# Design review: an antibody Fv against a bacterial OmpA family protein

Target, a bacterial OmpA family protein: MAKNPAWKLSVEGHTDNIGGAASNQDLSARRAAAVRQALVGGHHVAADRLTPAGFGASRPKETNDTLEGRARNRRVELVRQPGE

Starting Fv, each chain numbered sequentially: VH: EVQLQESGPSLVKPSQTLSLTCSVTGDSVAKEDWSWIRKFPGNKLEYMGYINYDGGTIYHPSLKSRISITRDTSKNQYYLQLNSVTTEDTATYYCARNYGYYWGQGTSVTVSS VL: DIVLTQSPATLSVTPGDSVSLSCRASQSVDVDLHWYQQKSHESPRLLIKYIDIRMSGIPSRFSGSGSGTDFTLSINSVETEDFGMYFCQQSKSDPKTFGGGTKLEIK

The two are predicted to dock like this:
Amino acid sequence: MAKNPAWKLSVEGHTDNIGGAASNQDLSARRAAAVRQALVGGHHVAADRLTPAGFGASRPKETNDTLEGRARNRRVELVRQPGE
Amino acid sequence: EVQLQESGPSLVKPSQTLSLTCSVTGDSVAKEDWSWIRKFPGNKLEYMGYINYDGGTIYHPSLKSRISITRDTSKNQYYLQLNSVTTEDTATYYCARNYGYYWGQGTSVTVSS
Amino acid sequence: DIVLTQSPATLSVTPGDSVSLSCRASQSVDVDLHWYQQKSHESPRLLIKYIDIRMSGIPSRFSGSGSGTDFTLSINSVETEDFGMYFCQQSKSDPKTFGGGTKLEIK
């Protein structure tokens, strides 16, 4: 991470579809904030290189119809930010 | 767009029960967490409690013996009851989605004889 | 209860000044620290959640920083519409608590 100073990453939080949309958006934002803080504090990543964002349940990667699918949707992803 | 509107009396006598209603549009009371927050004279904010999406409640410990937060999902409303009020309960009362992310306009309540 | 101590109690500035508002927690609140603005005769408005996530529609002159117990709201180049009360709030532990507020006023 310290050897890639030009990269900026989106820290993207996600939920399954249980609960309300606003609560899920907020939970996913909190997950993203927590992961970002751990990277800044524990791995010496510059804070301005990491942008937290919550997507709630809007971007599932697996089915929400099974326990396993919902568990896999409860995740945080590090995504290279789209070009500006 | 979510909108929250408080309604109820502006004047309540000591020892009576304060009853307030929050009417919600643009979101479902059944799907989210909903709070009551009050602002005292002098700009102090107190988080009174909330009712979560499954109907469970959490109350401020200092209010636990006299507060009740309930909901009616068919009317898309939730309610505050505060029993045995005193002049120290004079405040502006707000309903809010989640823990204060969207607020109603607030309603001023005076407790006075 | 987690106590949030805000300082200063009052901050008098001229439009165009940059300012920092402090919030200190009596114990760690992890990332669960949020900032609200309340102007005269208005309801509080959430500015920033989880330390530094600015809410939609909040101008970029507002930013948050800090960790654990020490947090800062910064306003770059204060505008006349920014005067009012600012509160921090923690959501780490019940009861959720607010700081005592900082009044931002015109000098």

All structures were computer-generated, and their binding effects were predicted rather than measured.

## D to V at position L:52

With D to V at position L:52, the binder was predicted to grip the target better. (H: and L: mark its heavy and light chains; unprefixed residues are the target's.) In CDR-L2, L:D52 had formed a salt bridge with R36, whereas L:V52 packed against both R36 and P52. Arginine has a hydrocarbon stem beneath its charged tip, and beside a proline that probably offered a good surface for a nonpolar side chain. This variant became the parent sequence.

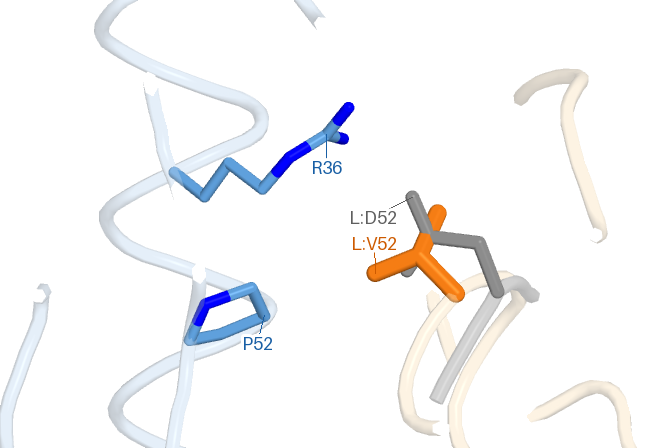
D to V at position L:52 beside R36 and P52, with the old side chain gray, the new one orange and target residues blue. The close-ups each come from a single predicted structure, whose polar contacts are dashed; some don't hold up in repeat predictions, and the text doesn't count them.

## I to F at position L:53

The binder was changed by I to F at position L:53, with no net effect on predicted binding. The ring kept isoleucine's contacts with A29 and P52 and also reached A53. However, L:V31 lost touch with A33, and L:V52 with P52, which may have cancelled any gain. The parent sequence was retained.

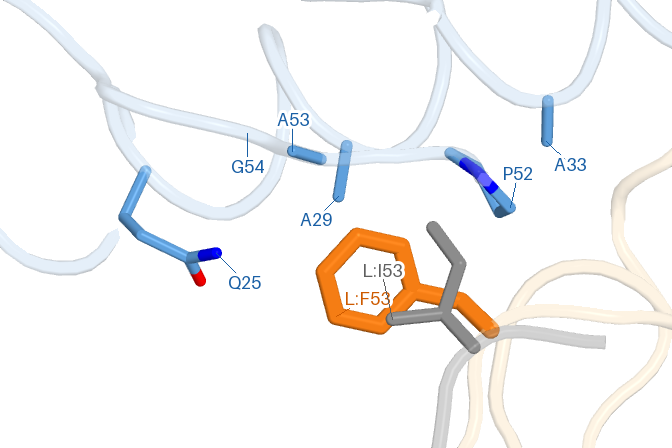
I to F at position L:53, with target residues including A29, P52 and A53.

## N to Y at position H:98 and D to S at position L:32

For N to Y at position H:98 together with D to S at position L:32, predicted binding held steady. In CDR-H3, H:N98 had only grazed S23, and tyrosine found no lasting contact. In CDR-L1, serine gave up the salt bridge and most of the contact with R30, and L:V31 also stopped packing there. That bridge therefore seemed dispensable, at least in this combination. Neither change was kept.

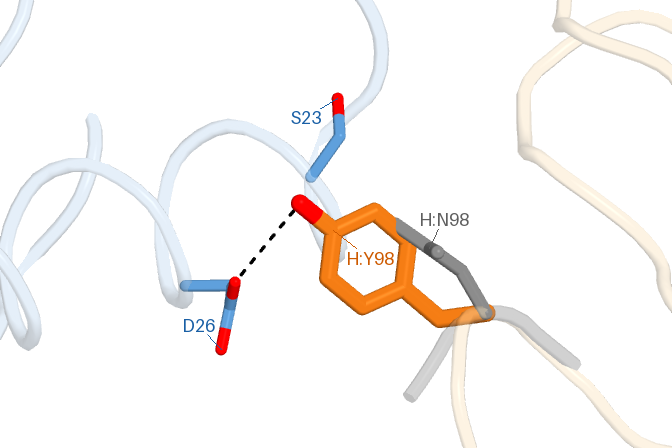
N to Y at position H:98, with S23 and D26.

## K to R at position L:96

With K to R at position L:96, the modelled grip was about the same. Neither side chain at this CDR-L3 position engaged the target consistently, so exchanging one positive residue for another probably had little to act on. The parent sequence stood.

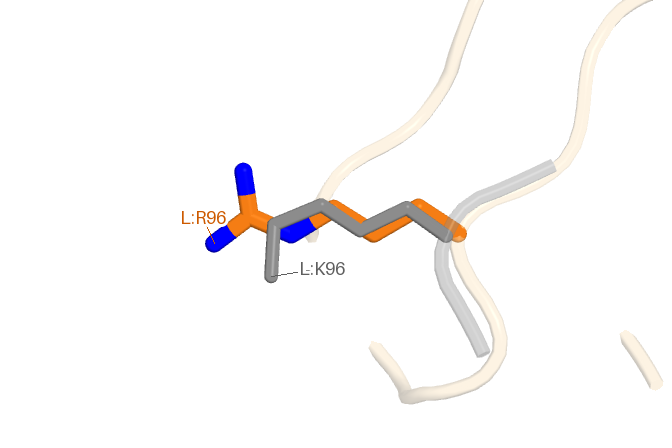
K to R at position L:96, with no target residue near enough to show.

## Y to H at position H:53 and K to F at position L:49

Pairing Y to H at position H:53 with K to F at position L:49 enhanced predicted binding. The framework residue L:K49 had made a salt bridge with D26; phenylalanine instead packed on A29, one helical turn along. H:53, in CDR-H2, had no stable target contact in either form, while H:K31 gained a backbone-to-backbone hydrogen bond with G20. Covering A29 may have helped, but neither change was tested alone. Both entered the parent sequence.

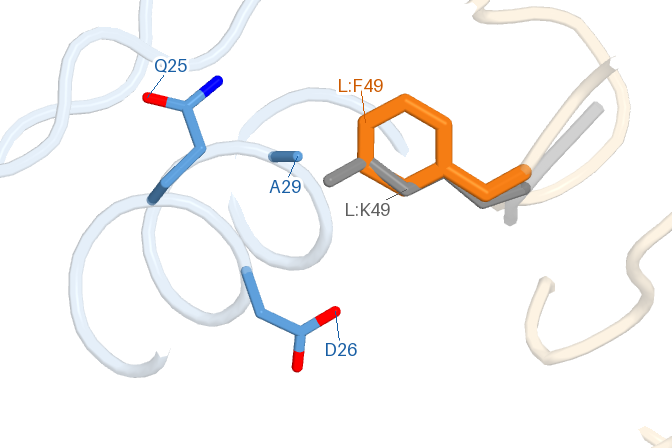
K to F at position L:49, with Q25, D26 and A29.

## Y to V at position H:99, Y to D at H:101, V to D at L:52 and I to M at L:53

The takeaway for Y to V at position H:99, Y to D at H:101, V to D at L:52 and I to M at L:53 was a sharp deterioration in predicted binding. Both CDR-H3 tyrosines had packed on D26, and H:Y101 had also hydrogen-bonded to its side chain and backbone. Neither replacement held onto the target. L:D52 restored the R36 salt bridge, reversing the earlier favorable change, while L:M53 preserved packing on A29 and P52. Stripping partners from D26 was a plausible cause, although the changes could not be separated. All were discarded.

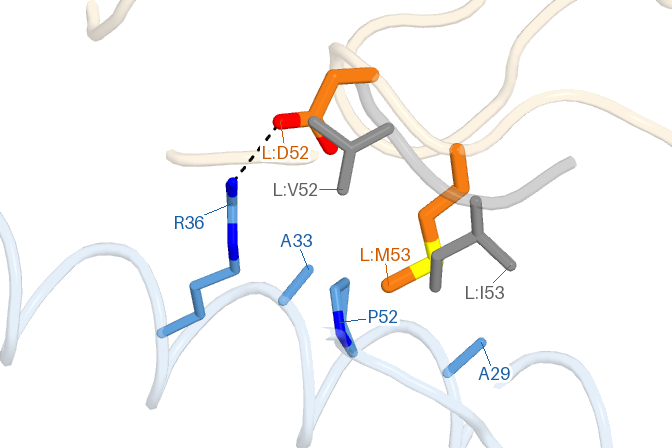
I to M at position L:53 and V to D at position L:52, with A29, A33, R36 and P52.

## S to T at position L:91

With S to T at position L:91, the binder was expected to hold the target about as well as before. Neither small hydroxyl residue made a persistent contact from this part of CDR-L3. H:Y99 stopped packing on D26, at no apparent cost. The parent sequence kept its serine.

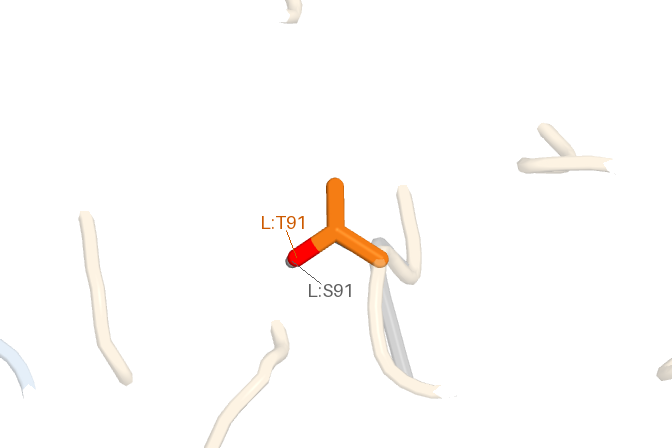
S to T at position L:91, with no target residue within drawing range.

## F to T at position L:49 and Y to D at position L:50

Combining F to T at position L:49 with Y to D at position L:50 severely impaired predicted binding. L:F49 had covered A29, and L:Y50 had lain across D26, A29, R30 and A33 while hydrogen-bonding to D26. The variant could not be placed reliably on the target, so its contacts were unknown. Removing both rings, and perhaps bringing a negative charge near D26, could have undermined the middle of the interface. The pair was dropped.

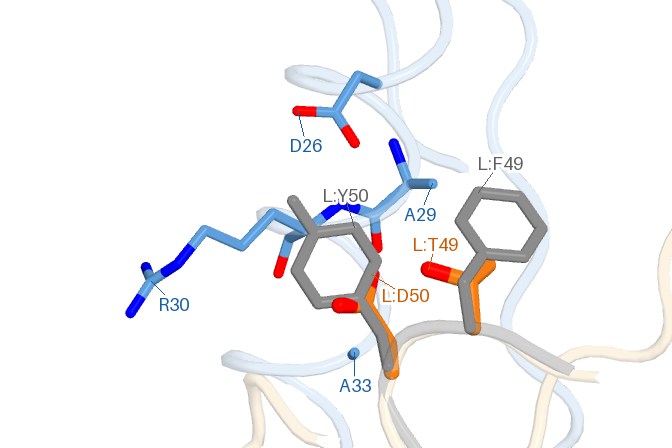
Y to D at position L:50 and F to T at position L:49, overlaid on the parent sequence's pose beside D26, A29, R30 and A33.

## N to D at position H:98

For N to D at position H:98, predicted binding deteriorated. Asparagine had hydrogen-bonded to S23 in this parent sequence; aspartate instead put a negative charge near D26. The two are nearly the same shape, which pointed to repulsion. Nearby, hydrogen bonds from H:K31 to G20 and H:E32 to A21 disappeared, as did the packing of H:R97 on A22. A new bond between the L:G66 backbone and Q37 evidently did not compensate, and the change was not kept.

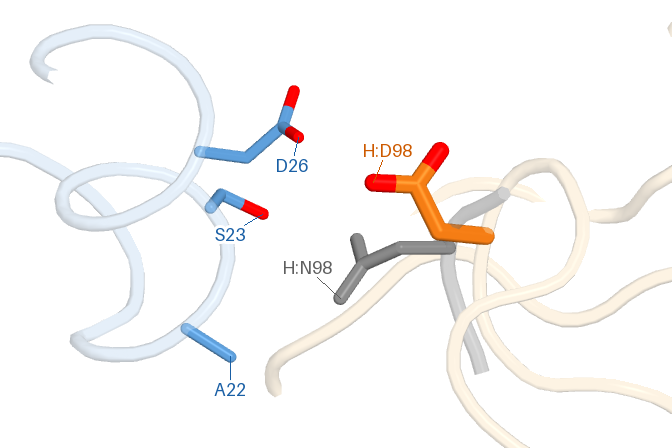
N to D at position H:98, with A22, S23 and D26.

## D to I at position H:33, N to L at H:98, D to N at L:32 and V to I at L:52

With D to I at position H:33, N to L at H:98, D to N at L:32 and V to I at L:52, the computed grip stayed about level. H:33 only brushed S23 before and after. H:L98 traded the S23 hydrogen bond for packing on A22 and S23, and L:I52 matched valine's contacts with R36 and P52. L:N32 lost the R30 salt bridge, while L:V31 came off R30 and H:Y99 off D26. Gains and losses may have balanced. The parent sequence remained in place.

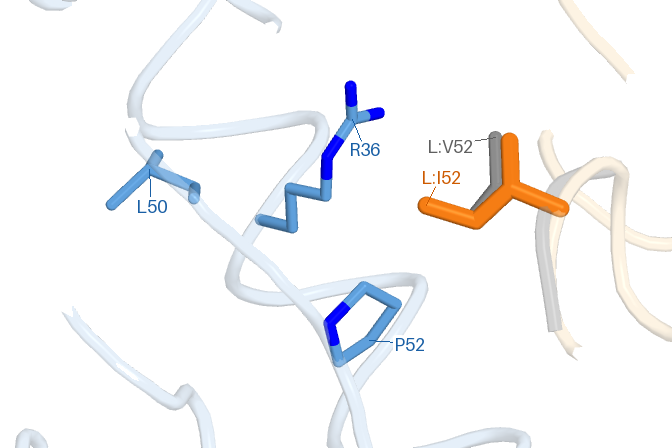
V to I at position L:52, with target residues R36, L50 and P52.

## E to Q at position H:32

The binder was changed by E to Q at position H:32, which impaired predicted binding. In CDR-H1, glutamate had hydrogen-bonded to the backbone of A21, A22 and S23 and to the S23 side chain. Glutamine kept the S23 bonds and the packing on G20 and A22, but lost the bonds to A21 and A22. H:Y99 also stopped packing on D26. The start of a helix exposes backbone NH groups, which a carboxylate probably capped better than a neutral amide. Glutamate stayed.

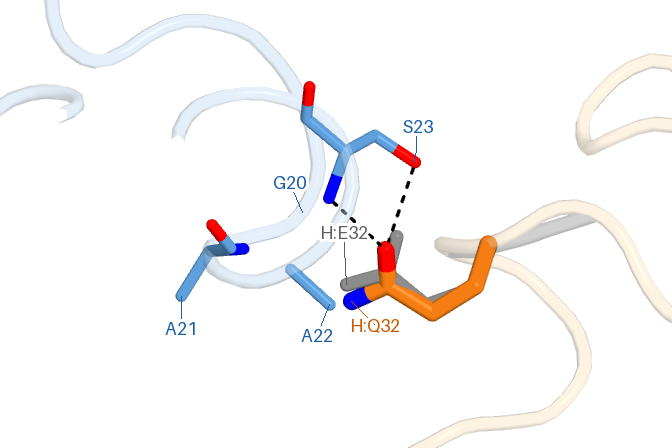
E to Q at position H:32, with G20, A21, A22 and S23.

## D to S at position H:54, Y to N at H:101, F to K at L:49 and Y to F at L:50

For D to S at position H:54, Y to N at H:101, F to K at L:49 and Y to F at L:50, predicted binding improved. H:54 had no consistent contact either way. H:N101 kept a hydrogen bond to D26 but lacked the tyrosine's packing and its bond to the backbone. L:K49 restored the D26 salt bridge. L:F50 still covered D26, A29 and R30, without the hydrogen bond or the A33 contact. Elsewhere, L:D32 gained packing on R30 and H:N98 lost its bond to S23.

Lysine may have suited D26 better among these new neighbors, but no single change could be credited. All four were carried into the parent sequence.

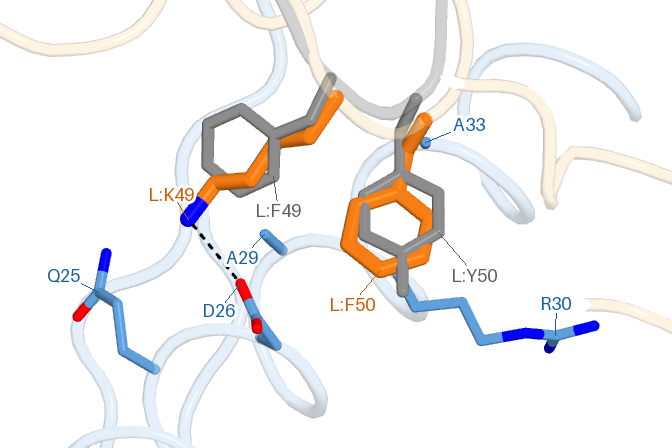
Y to F at position L:50 and F to K at position L:49, with Q25, D26, A29, R30 and A33.

## N to D at position H:101

With N to D at position H:101, the binder was predicted to grip less well. A hydrogen bond to D26 gave way to a close approach between negative charges. As at H:98, an acid probably repelled D26 where an amide had fitted. The parent sequence kept asparagine.

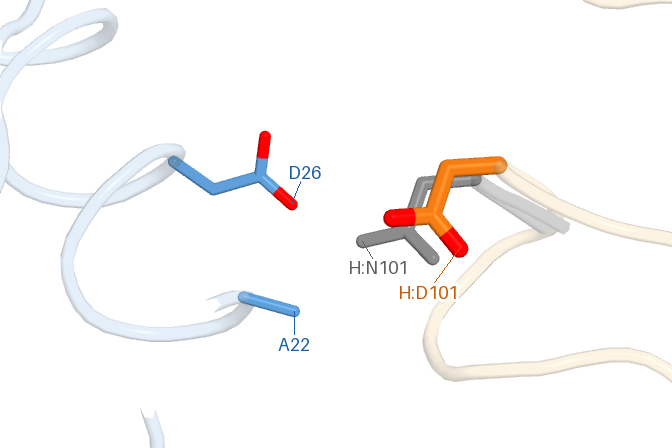
N to D at position H:101, with A22 and D26.

## V to Y at position L:31

What followed from V to Y at position L:31 was weaker predicted binding. Valine had nestled against R30, A33, A34 and Q37, whereas tyrosine touched only A34 and Q37. L:V52 and L:I53 picked up A33, but L:V52 lost P52. The ring was probably too bulky to sit as snugly against the helix, and the change was set aside.

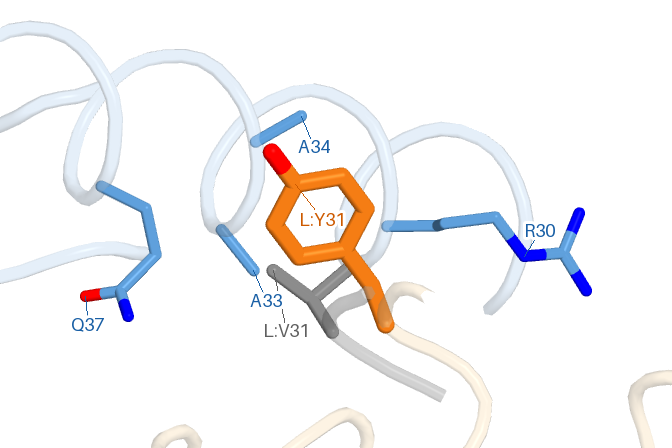
V to Y at position L:31, with R30, A33, A34 and Q37.

## N to D at position H:98 and D to Y at position L:32

For N to D at position H:98 combined with D to Y at position L:32, predicted binding fell steeply. H:N98 had lightly touched A22, S23 and D26; aspartate again set like charges together at D26. L:Y32 still packed on R30 but replaced the salt bridge with a hydrogen bond, and L:V52 lost P52. Repulsion likely contributed, while the tyrosine's share remained unresolved. Neither change was adopted.

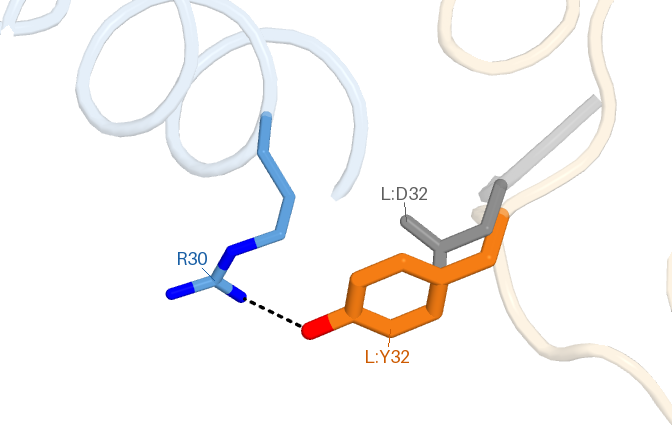
D to Y at position L:32, with R30.

## The final design and what the target favored

The best design came from the variant that introduced H:S54, H:N101, L:K49 and L:F50. It had a confidently modelled interface and was predicted to bind far better than the starting Fv. It also retained L:V52 and H:H53, while L:49 had returned to its original lysine.

Final sequence: VH: EVQLQESGPSLVKPSQTLSLTCSVTGDSVAKEDWSWIRKFPGNKLEYMGYINHSGGTIYHPSLKSRISITRDTSKNQYYLQLNSVTTEDTATYYCARNYGNYWGQGTSVTVSS VL: DIVLTQSPATLSVTPGDSVSLSCRASQSVDVDLHWYQQKSHESPRLLIKFIVIRMSGIPSRFSGSGSGTDFTLSINSVETEDFGMYFCQQSKSDPKTFGGGTKLEIK

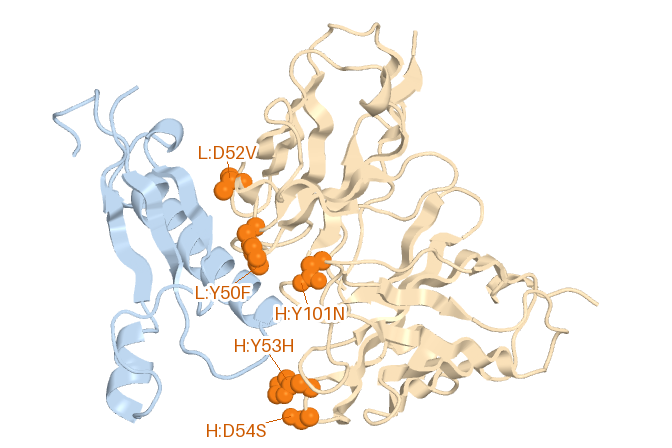
The final complex, with the target pale blue, the binder pale orange and side chains that differ from the start as orange spheres.

The predictions favored glutamate at H:32 to cap the helix at A21 to S23, with H:R97 packed on A22. Around D26, they favored hydrogen-bond donors and a positive partner, supplied in the final design by H:Y99, H:N101 and L:K49, although phenylalanine at L:49 had also served in another combination.

Along the helix and toward P52, they favored nonpolar packing: compact valine at L:31, an aromatic ring at L:50, valine or possibly isoleucine at L:52, and isoleucine or phenylalanine at L:53. L:D32 paired with R30, though serine and asparagine were tolerated there alongside other changes. Conservative changes at L:91 and L:96 offered nothing.

The predictions argued against aspartate at H:98, H:101 or L:52, glutamine at H:32, tyrosine at L:31, and replacing the L:49 and L:50 rings together with small polar residues.